The target was a YqcC-like domain-containing protein from Gammaproteobacteria.

Target sequence: MNQTFSGHHTLADLLIALQISLQDSGLWECEQPNHEALQSQQPFCIDTMSFEQWLRYVMIEKFKDLLQSGSALPNRCHISPMAEEAFKGDDSVDLSRIIECLDQIDQHLSGQ

Starting minibinder sequence: MSKEEFDRLADEEAEKLIEETLRELGLSGEEDREKLREYWRKLMPLIDRMGANMTVEQVIQMFGIYLWFINN

Folding the sequences together gives this model.
């Protein structure tokens, strides 16, 4: 799948929707991880930070950097199951919105 | 099928999927391959705790995108 200007624009819109869903749920207001937490040897920094901290300070920042630089986007993405696990046992409408946004990001990147 | 036999077959499937996932993400170095193997081996108990509705393929792809983030 070719990366197109339209594909980058779609991801930018999805990241905005993701930030809004995190803000609506109150999870956007999480503390910035310190430098040591970012040096985690575990996937998604699962041993040193919460999933919402990883979303805000790692994933969203990286995708924003790629969009701003015009860099190629990954052609596979499968992050929404991590959100389902991180939020399991909490069936609030706000958390399901976050999962839906991540699923849309996964589908957009994997479908290109 | 014994537990040891099942685990061996799952590891064989994971090796095939690691190679495929690395190729799809443009990650072909031996370091990247070994990191995905390490994630798979170390984190199987965590994946069992996560409720195990994920296939081996989904797990490897999930670790692959994380590896992509740290390489890019």
């Amino acid at each position: 799948m070719n990366q197109t200007f339209s594909g980058h624009h779609t991801l930018a819109d999805l990241l905005i929707a993701l930030q809004i869903s995190l803000q609506d749920s109150g999870l956007w207001e999480c503390e910035q991880p310190n430098h040591e937490a970012l040096q985690s040897q575990q996937p998604f920094c699962i041993d040193t930070m919460s999933f919402e901290q990883w979303l805000r300070y790692v994933m969203i920042e990286k995708f924003k950097d790629l969009l701003q630089s015009g860099s190629a986007l990954p052609n596979r993405c499968h992050i929404s199951p991590m959100a389902e696990e991180a939020f399991k046992g909490d069936d609030s409408v706000d958390l399901s919105r976050i999962i839906e946004c991540l699923d849309q990001i996964d589908q957009h990147l994997s479908g290109q | 099928m014994s537990k040891e036999e099942f685990d061996r077959l799952a590891d064989e499937e994971a090796e095939k999927l690691i190679e495929e996932t690395l190729r799809e993400l443009g990650l072909s170095g031996e370091e990247d391959r070994e990191k995905l193997r390490e994630y798979w081996r170390k984190l199987m108990p965590l994946i069992d705790r996560m409720g195990a509705n994920m296939t081996v393929e989904q797990v490897i792809q999930m670790f692959g995108i994380y590896l992509w983030f740290i390489n890019n």

All structures and effects on binding described here were predicted by computation, and none was measured in a laboratory.

The first variant gave the binder phenylalanine in place of both Leu43, in helix 2, and Tyr66, in helix 3. Neither original residue had assignable contacts, because the starting design could not be placed reliably on the target. The variant was a far better predicted binder and became the current lead. Both new rings lay against target Gln42 and Pro43, and Phe66 also reached Phe44, Cys45 and Trp54. Losing the hydroxyl may have suited this largely nonpolar patch, although neither swap was tested alone.

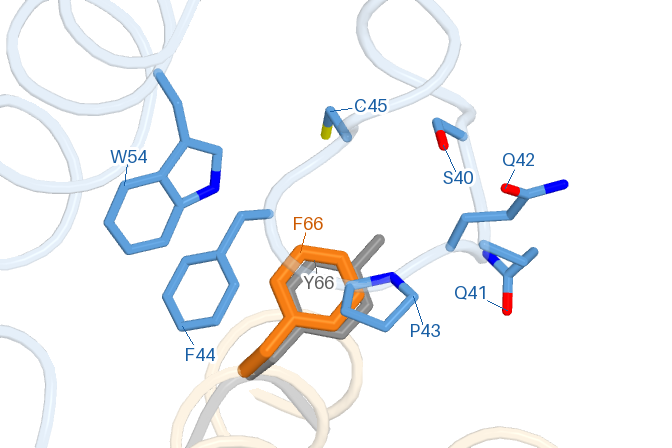
Phenylalanine in place of Tyr66 near target Gln42, Pro43, Phe44 and Trp54, with the old side chain gray, the new one orange and target residues blue. Throughout, dashed lines are the polar contacts of just the one model drawn; some don't hold up in repeat predictions, and the text doesn't count them.

Histidine was then tried in place of Phe66, the ring spanning that patch. The calculation strongly disfavored it. His66 still touched target Gln42 and Pro43 and hydrogen-bonded to the backbone of Gln42 and Phe44, but no longer packed with Phe44, Cys45 or Trp54. The new bonds apparently could not repay the lost nonpolar contact.

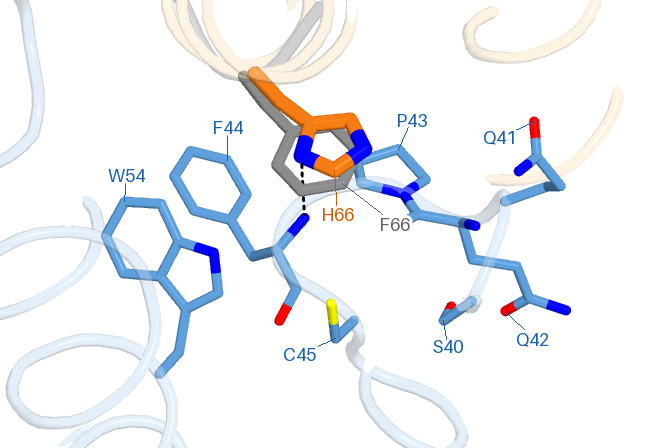
Histidine in place of Phe66, beside target Gln42, Pro43, Phe44 and Trp54.

The next variant combined tyrosine in place of Leu25, which met target Arg76 from helix 1, with valine in place of Ile70, which met target Gln41 from helix 3. It came out behind in the prediction. Tyr25 stayed against Arg76, whereas Val70 had no lasting partner, and binder Phe66 lost target Cys45 and Trp54. Shortening residue 70 may have loosened helix 3, though the tyrosine could also have contributed.

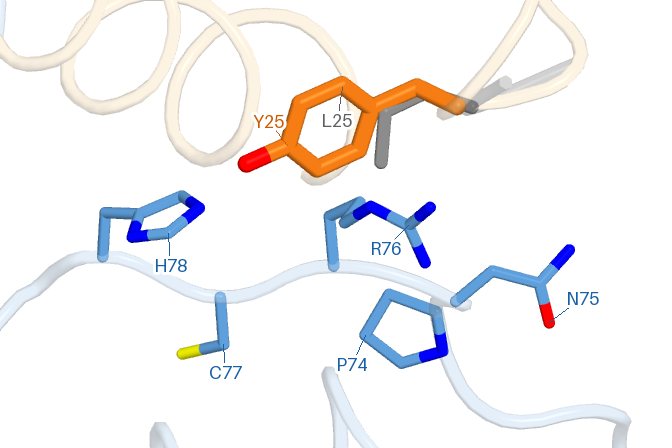
Tyrosine in place of Leu25, with target Asn75, Arg76 and Cys77.

Aspartate was introduced in place of Tyr39, a helix 2 residue that rested on target Pro43 and hydrogen-bonded to the backbone of Gln41. The predicted gain was large, making this the current lead. Asp39 itself made no stable contact, but binder Leu17 now touched target Arg76, binder Glu20 replaced Glu24 as that arginine's salt-bridge partner, and binder Leu46 reached target Phe44. Removing the bulky ring probably let the binder settle differently.

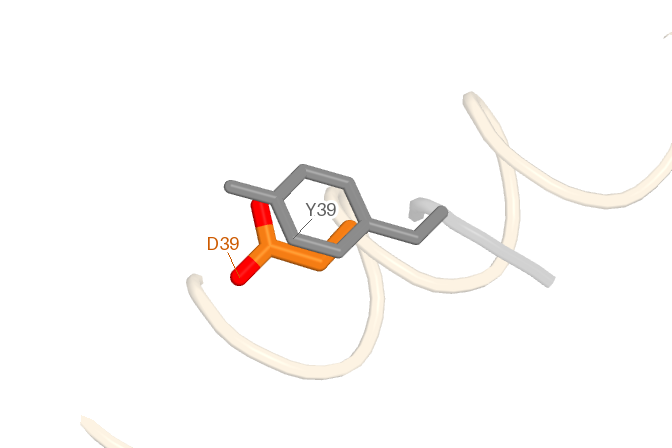
Aspartate in place of Tyr39, with the old binder laid onto the new pose and no target residue close enough to draw.

Tyrosine in place of both Phe43 and Phe66 added hydroxyls to rings that touched target Pro43 and, for Phe66, Gln42. This was predicted to diminish binding. Tyr43 only grazed target Pro43 and Phe44, Tyr66 exchanged Gln42 for Phe44, and binder Phe69 lost target Val58. A cost of burying polar groups was plausible, but could not be assigned to either swap.

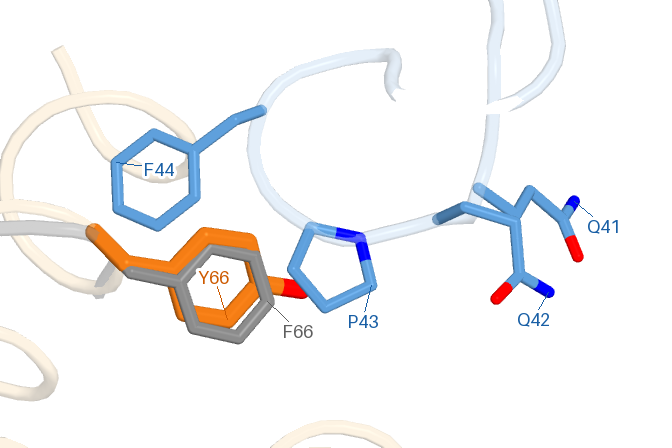
Tyrosine in place of Phe66, near target Gln42, Pro43 and Phe44.

Another variant carried arginine in place of Phe43, which lay on target Pro43, and tyrosine in place of Gln58, which lay on target His78 from helix 3. It was a far poorer predicted binder, with no dependable placement on the target. Either charge beside the proline or bulk beside the histidine might have been responsible.

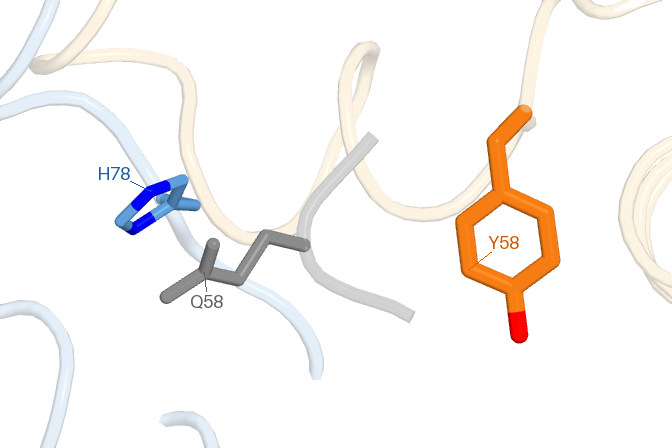
Tyrosine in place of Gln58 near target His78, with the variant laid onto the earlier design's pose.

Arginine in place of Gln61 altered a helix 3 residue that touched target Arg76. Predicted binding was essentially unchanged, and the swap was not kept. Arg61 met target Ser110 instead, while binder Met54 lost target His78, suggesting an exchange of contacts with little net value.

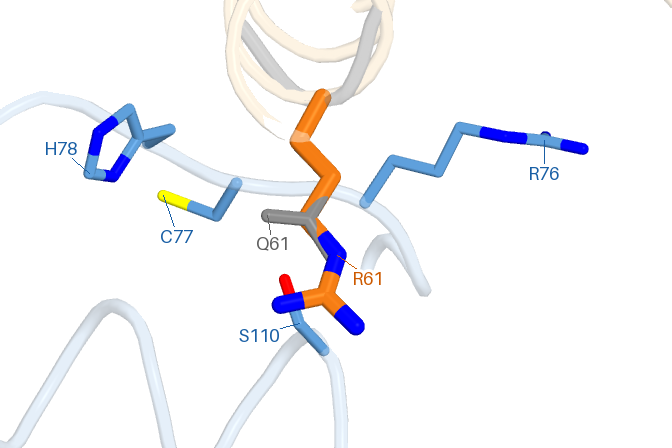
Arginine in place of Gln61, with target Arg76, His78 and Ser110.

In helix 1, arginine was tried in place of Leu17, another neighbor of target Arg76. The result was a predicted loss. The swap brought positive charges close together, and their repulsion probably outweighed a new contact between binder Met62 and target Met82.

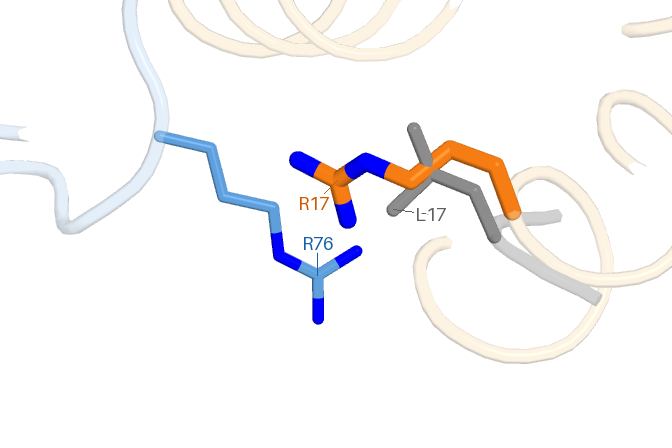
Arginine in place of Leu17, beside target Arg76.

Arginine was also placed in helix 3, in place of Met62, which sat among target Phe44, His78 and Pro81. This variant fell far behind in the prediction and could no longer be positioned with confidence. A flexible, nonpolar methionine presumably fitted between these rings where a charged group could not be buried.

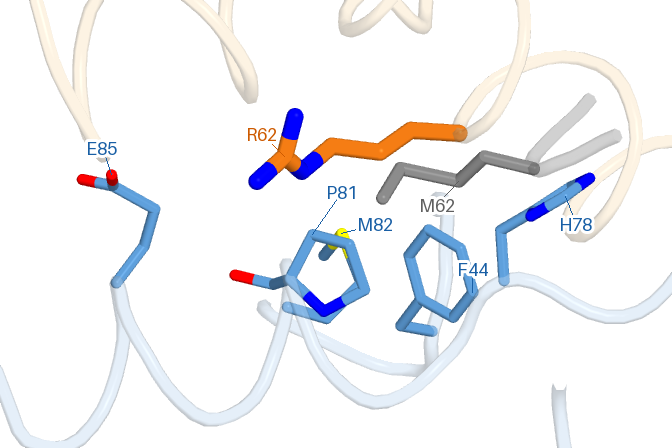
Arginine in place of Met62, with target Phe44, His78 and Pro81.

Valine in place of Leu46 shortened a helix 2 side chain that contacted target Phe44 and Met82. The calculation showed no clear preference, so the current lead stood. Val46 touched target Pro43 instead, binder Lys42 hydrogen-bonded to the target Gln41 backbone, and binder Phe66 reached Phe44, perhaps compensating for the smaller residue.

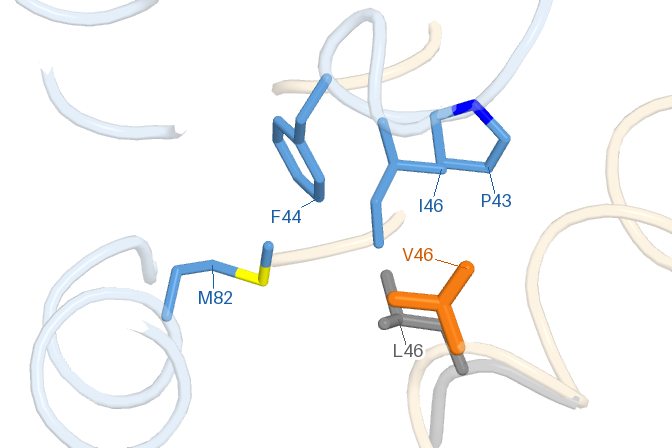
Valine in place of Leu46, near target Pro43, Phe44 and Met82.

Phenylalanine in place of Ile65 was paired with methionine in place of Asn72. The isoleucine, in helix 3, had nestled among target Phe44, Pro74, Cys77 and Ile79, while the terminal asparagine's backbone hydrogen-bonded to target Lys62. The pair was disfavored by the calculation. Met72 preserved the backbone bond, and Phe65 left Phe44 but added target Trp54, Met59 and Phe63. Binder Phe69 lost its own contact with Phe63, so the larger ring may have crowded its neighbor, although the swaps were not separated.

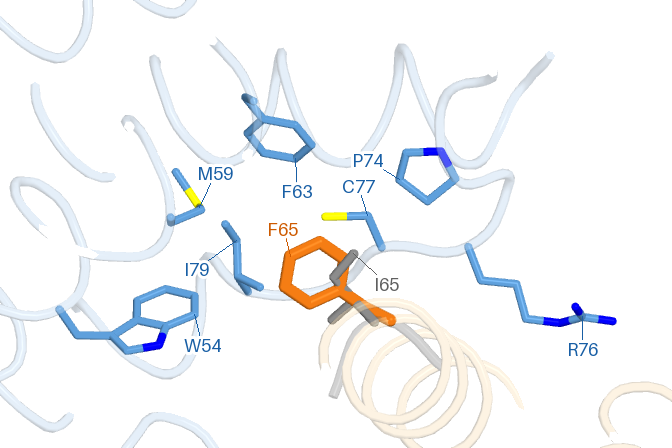
Phenylalanine in place of Ile65, among target Trp54, Met59, Phe63, Pro74 and Ile79.

The following variant had aspartate in place of Gln61, beside target Arg76, and phenylalanine in place of Trp68, which covered target Lys62, Phe63, Leu66 and Pro74 from helix 3. It came out level in the prediction and was set aside. Asp61 formed a salt bridge with Arg76 and touched target Cys77, whereas the smaller Phe68 no longer reached Phe63. These effects may have cancelled.

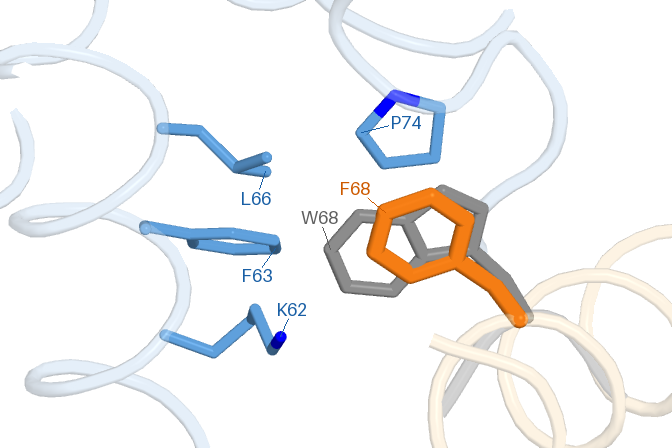
Phenylalanine in place of Trp68, with target Lys62, Phe63, Leu66 and Pro74.

Phenylalanine in place of Asn71 changed a residue at the end of helix 3 that had no persistent target contact. Predicted binding hardly moved, and the asparagine stayed. The ring found no partner either, so its added nonpolar surface probably went unused.

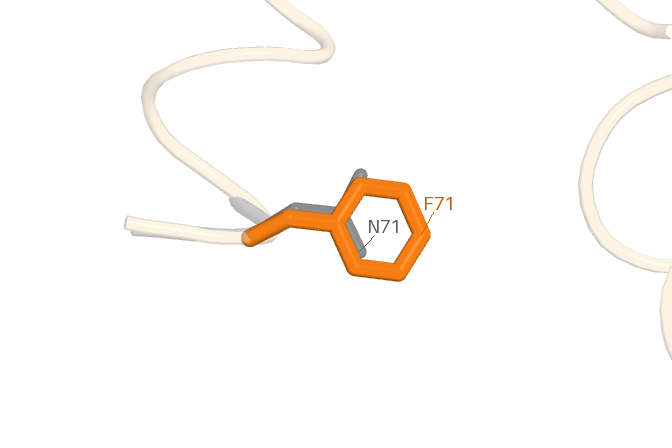
Phenylalanine in place of Asn71, with no target residue near enough to draw.

Helix 2 next received leucine in place of Phe43, which touched target Pro43, and glutamate in place of Pro45, which had no regular partner. Together they were predicted to boost binding, and the variant became the current lead. Leu43 kept the Pro43 contact and Glu45 stayed clear of the target, while binder Lys42 settled against target Gln42 and Pro43 and hydrogen-bonded to the Gln41 backbone. Removing a proline may have regularized the helix, though that swap was not isolated. Position 43 evidently did not require a ring.

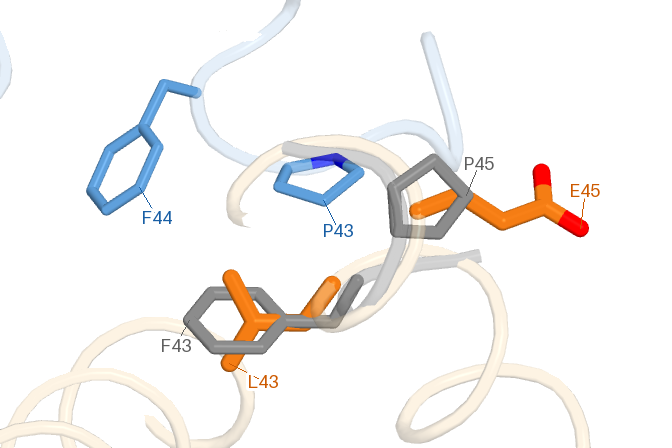
Leucine in place of Phe43 and glutamate in place of Pro45, with target Pro43 and Phe44.

Leucine was then put in place of both Lys35 and Asp39, helix 2 residues that only brushed target Gln41. There was neither a predicted gain nor a loss, and neither swap was retained. Leu39 remained marginal, Leu35 made no consistent contact, and binder Lys42 lost its hold on target Gln41 and Pro43. This edge of the interface seemed tolerant of such changes.

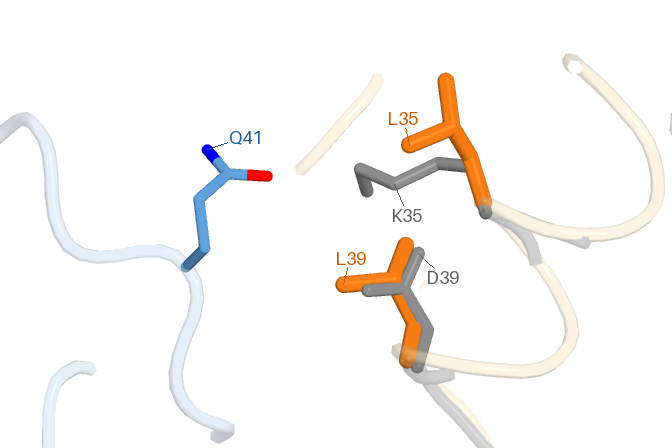
Leucine in place of Lys35 and Asp39, near target Gln41.

Tryptophan in place of Leu17 enlarged the helix 1 side chain lying against target Arg76. This variant was a poorer predicted binder than the current lead. Trp17 still touched the arginine, but the salt bridge from binder Glu20 disappeared, suggesting that the large ring disturbed the charge pair. A new contact between binder Ile65 and target Phe44 apparently did not compensate.

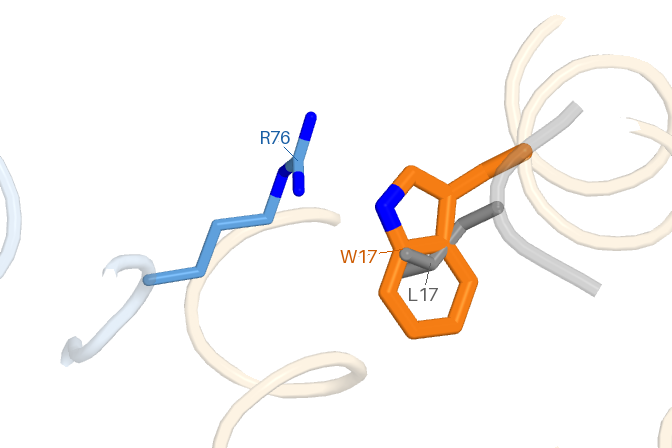
Tryptophan in place of Leu17, beside target Arg76.

The best design overall carried aspartate in place of Tyr39, glutamate in place of Pro45 and phenylalanine in place of Tyr66, with Leu43 restored. It was a far better predicted binder than the starting design, and its interface was modelled with confidence.

Final sequence: MSKEEFDRLADEEAEKLIEETLRELGLSGEEDREKLREDWRKLMELIDRMGANMTVEQVIQMFGIFLWFINN

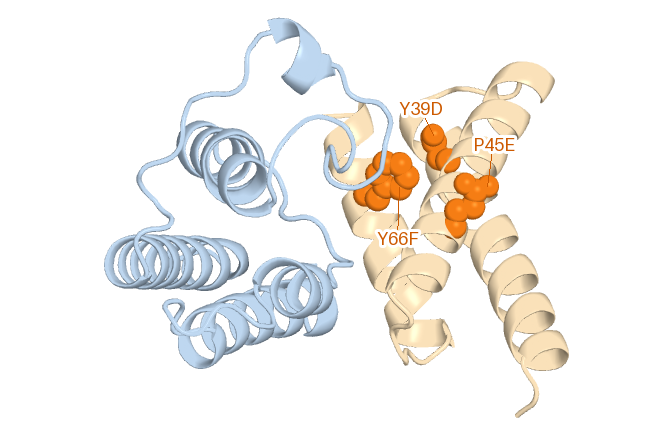
The final complex, with the target pale blue, the binder pale orange and side chains that differ from the start as orange spheres.

Taken together, the predictions favored a largely nonpolar face on binder helix 3. Met62 lay among target Phe44, His78 and Pro81, Ile65 against target Pro74, Cys77 and Ile79, and Phe66 on target Gln42 and Pro43. The binder's aromatic Trp68 and Phe69 covered the surface around target Trp54, Lys62, Phe63 and Leu66. From helix 2, nonpolar Leu43, Leu46 and Met50 spanned the patch from target Pro43 to Met82, while helix 1 met target Arg76 with a medium-sized Leu17 and an acidic Glu20. Binder position 39 was better served by aspartate than tyrosine, with leucine also tolerated, and positions 61 and 71 accepted the alternatives tried.

The calculations argued against arginine at binder positions 17 and 62, tryptophan at 17 and histidine at 66. Less certainly, because the evidence came from paired swaps, they also disfavored tyrosine at 66, polar groups at 43, proline at 45, a larger residue at 65 and a shorter one at 70.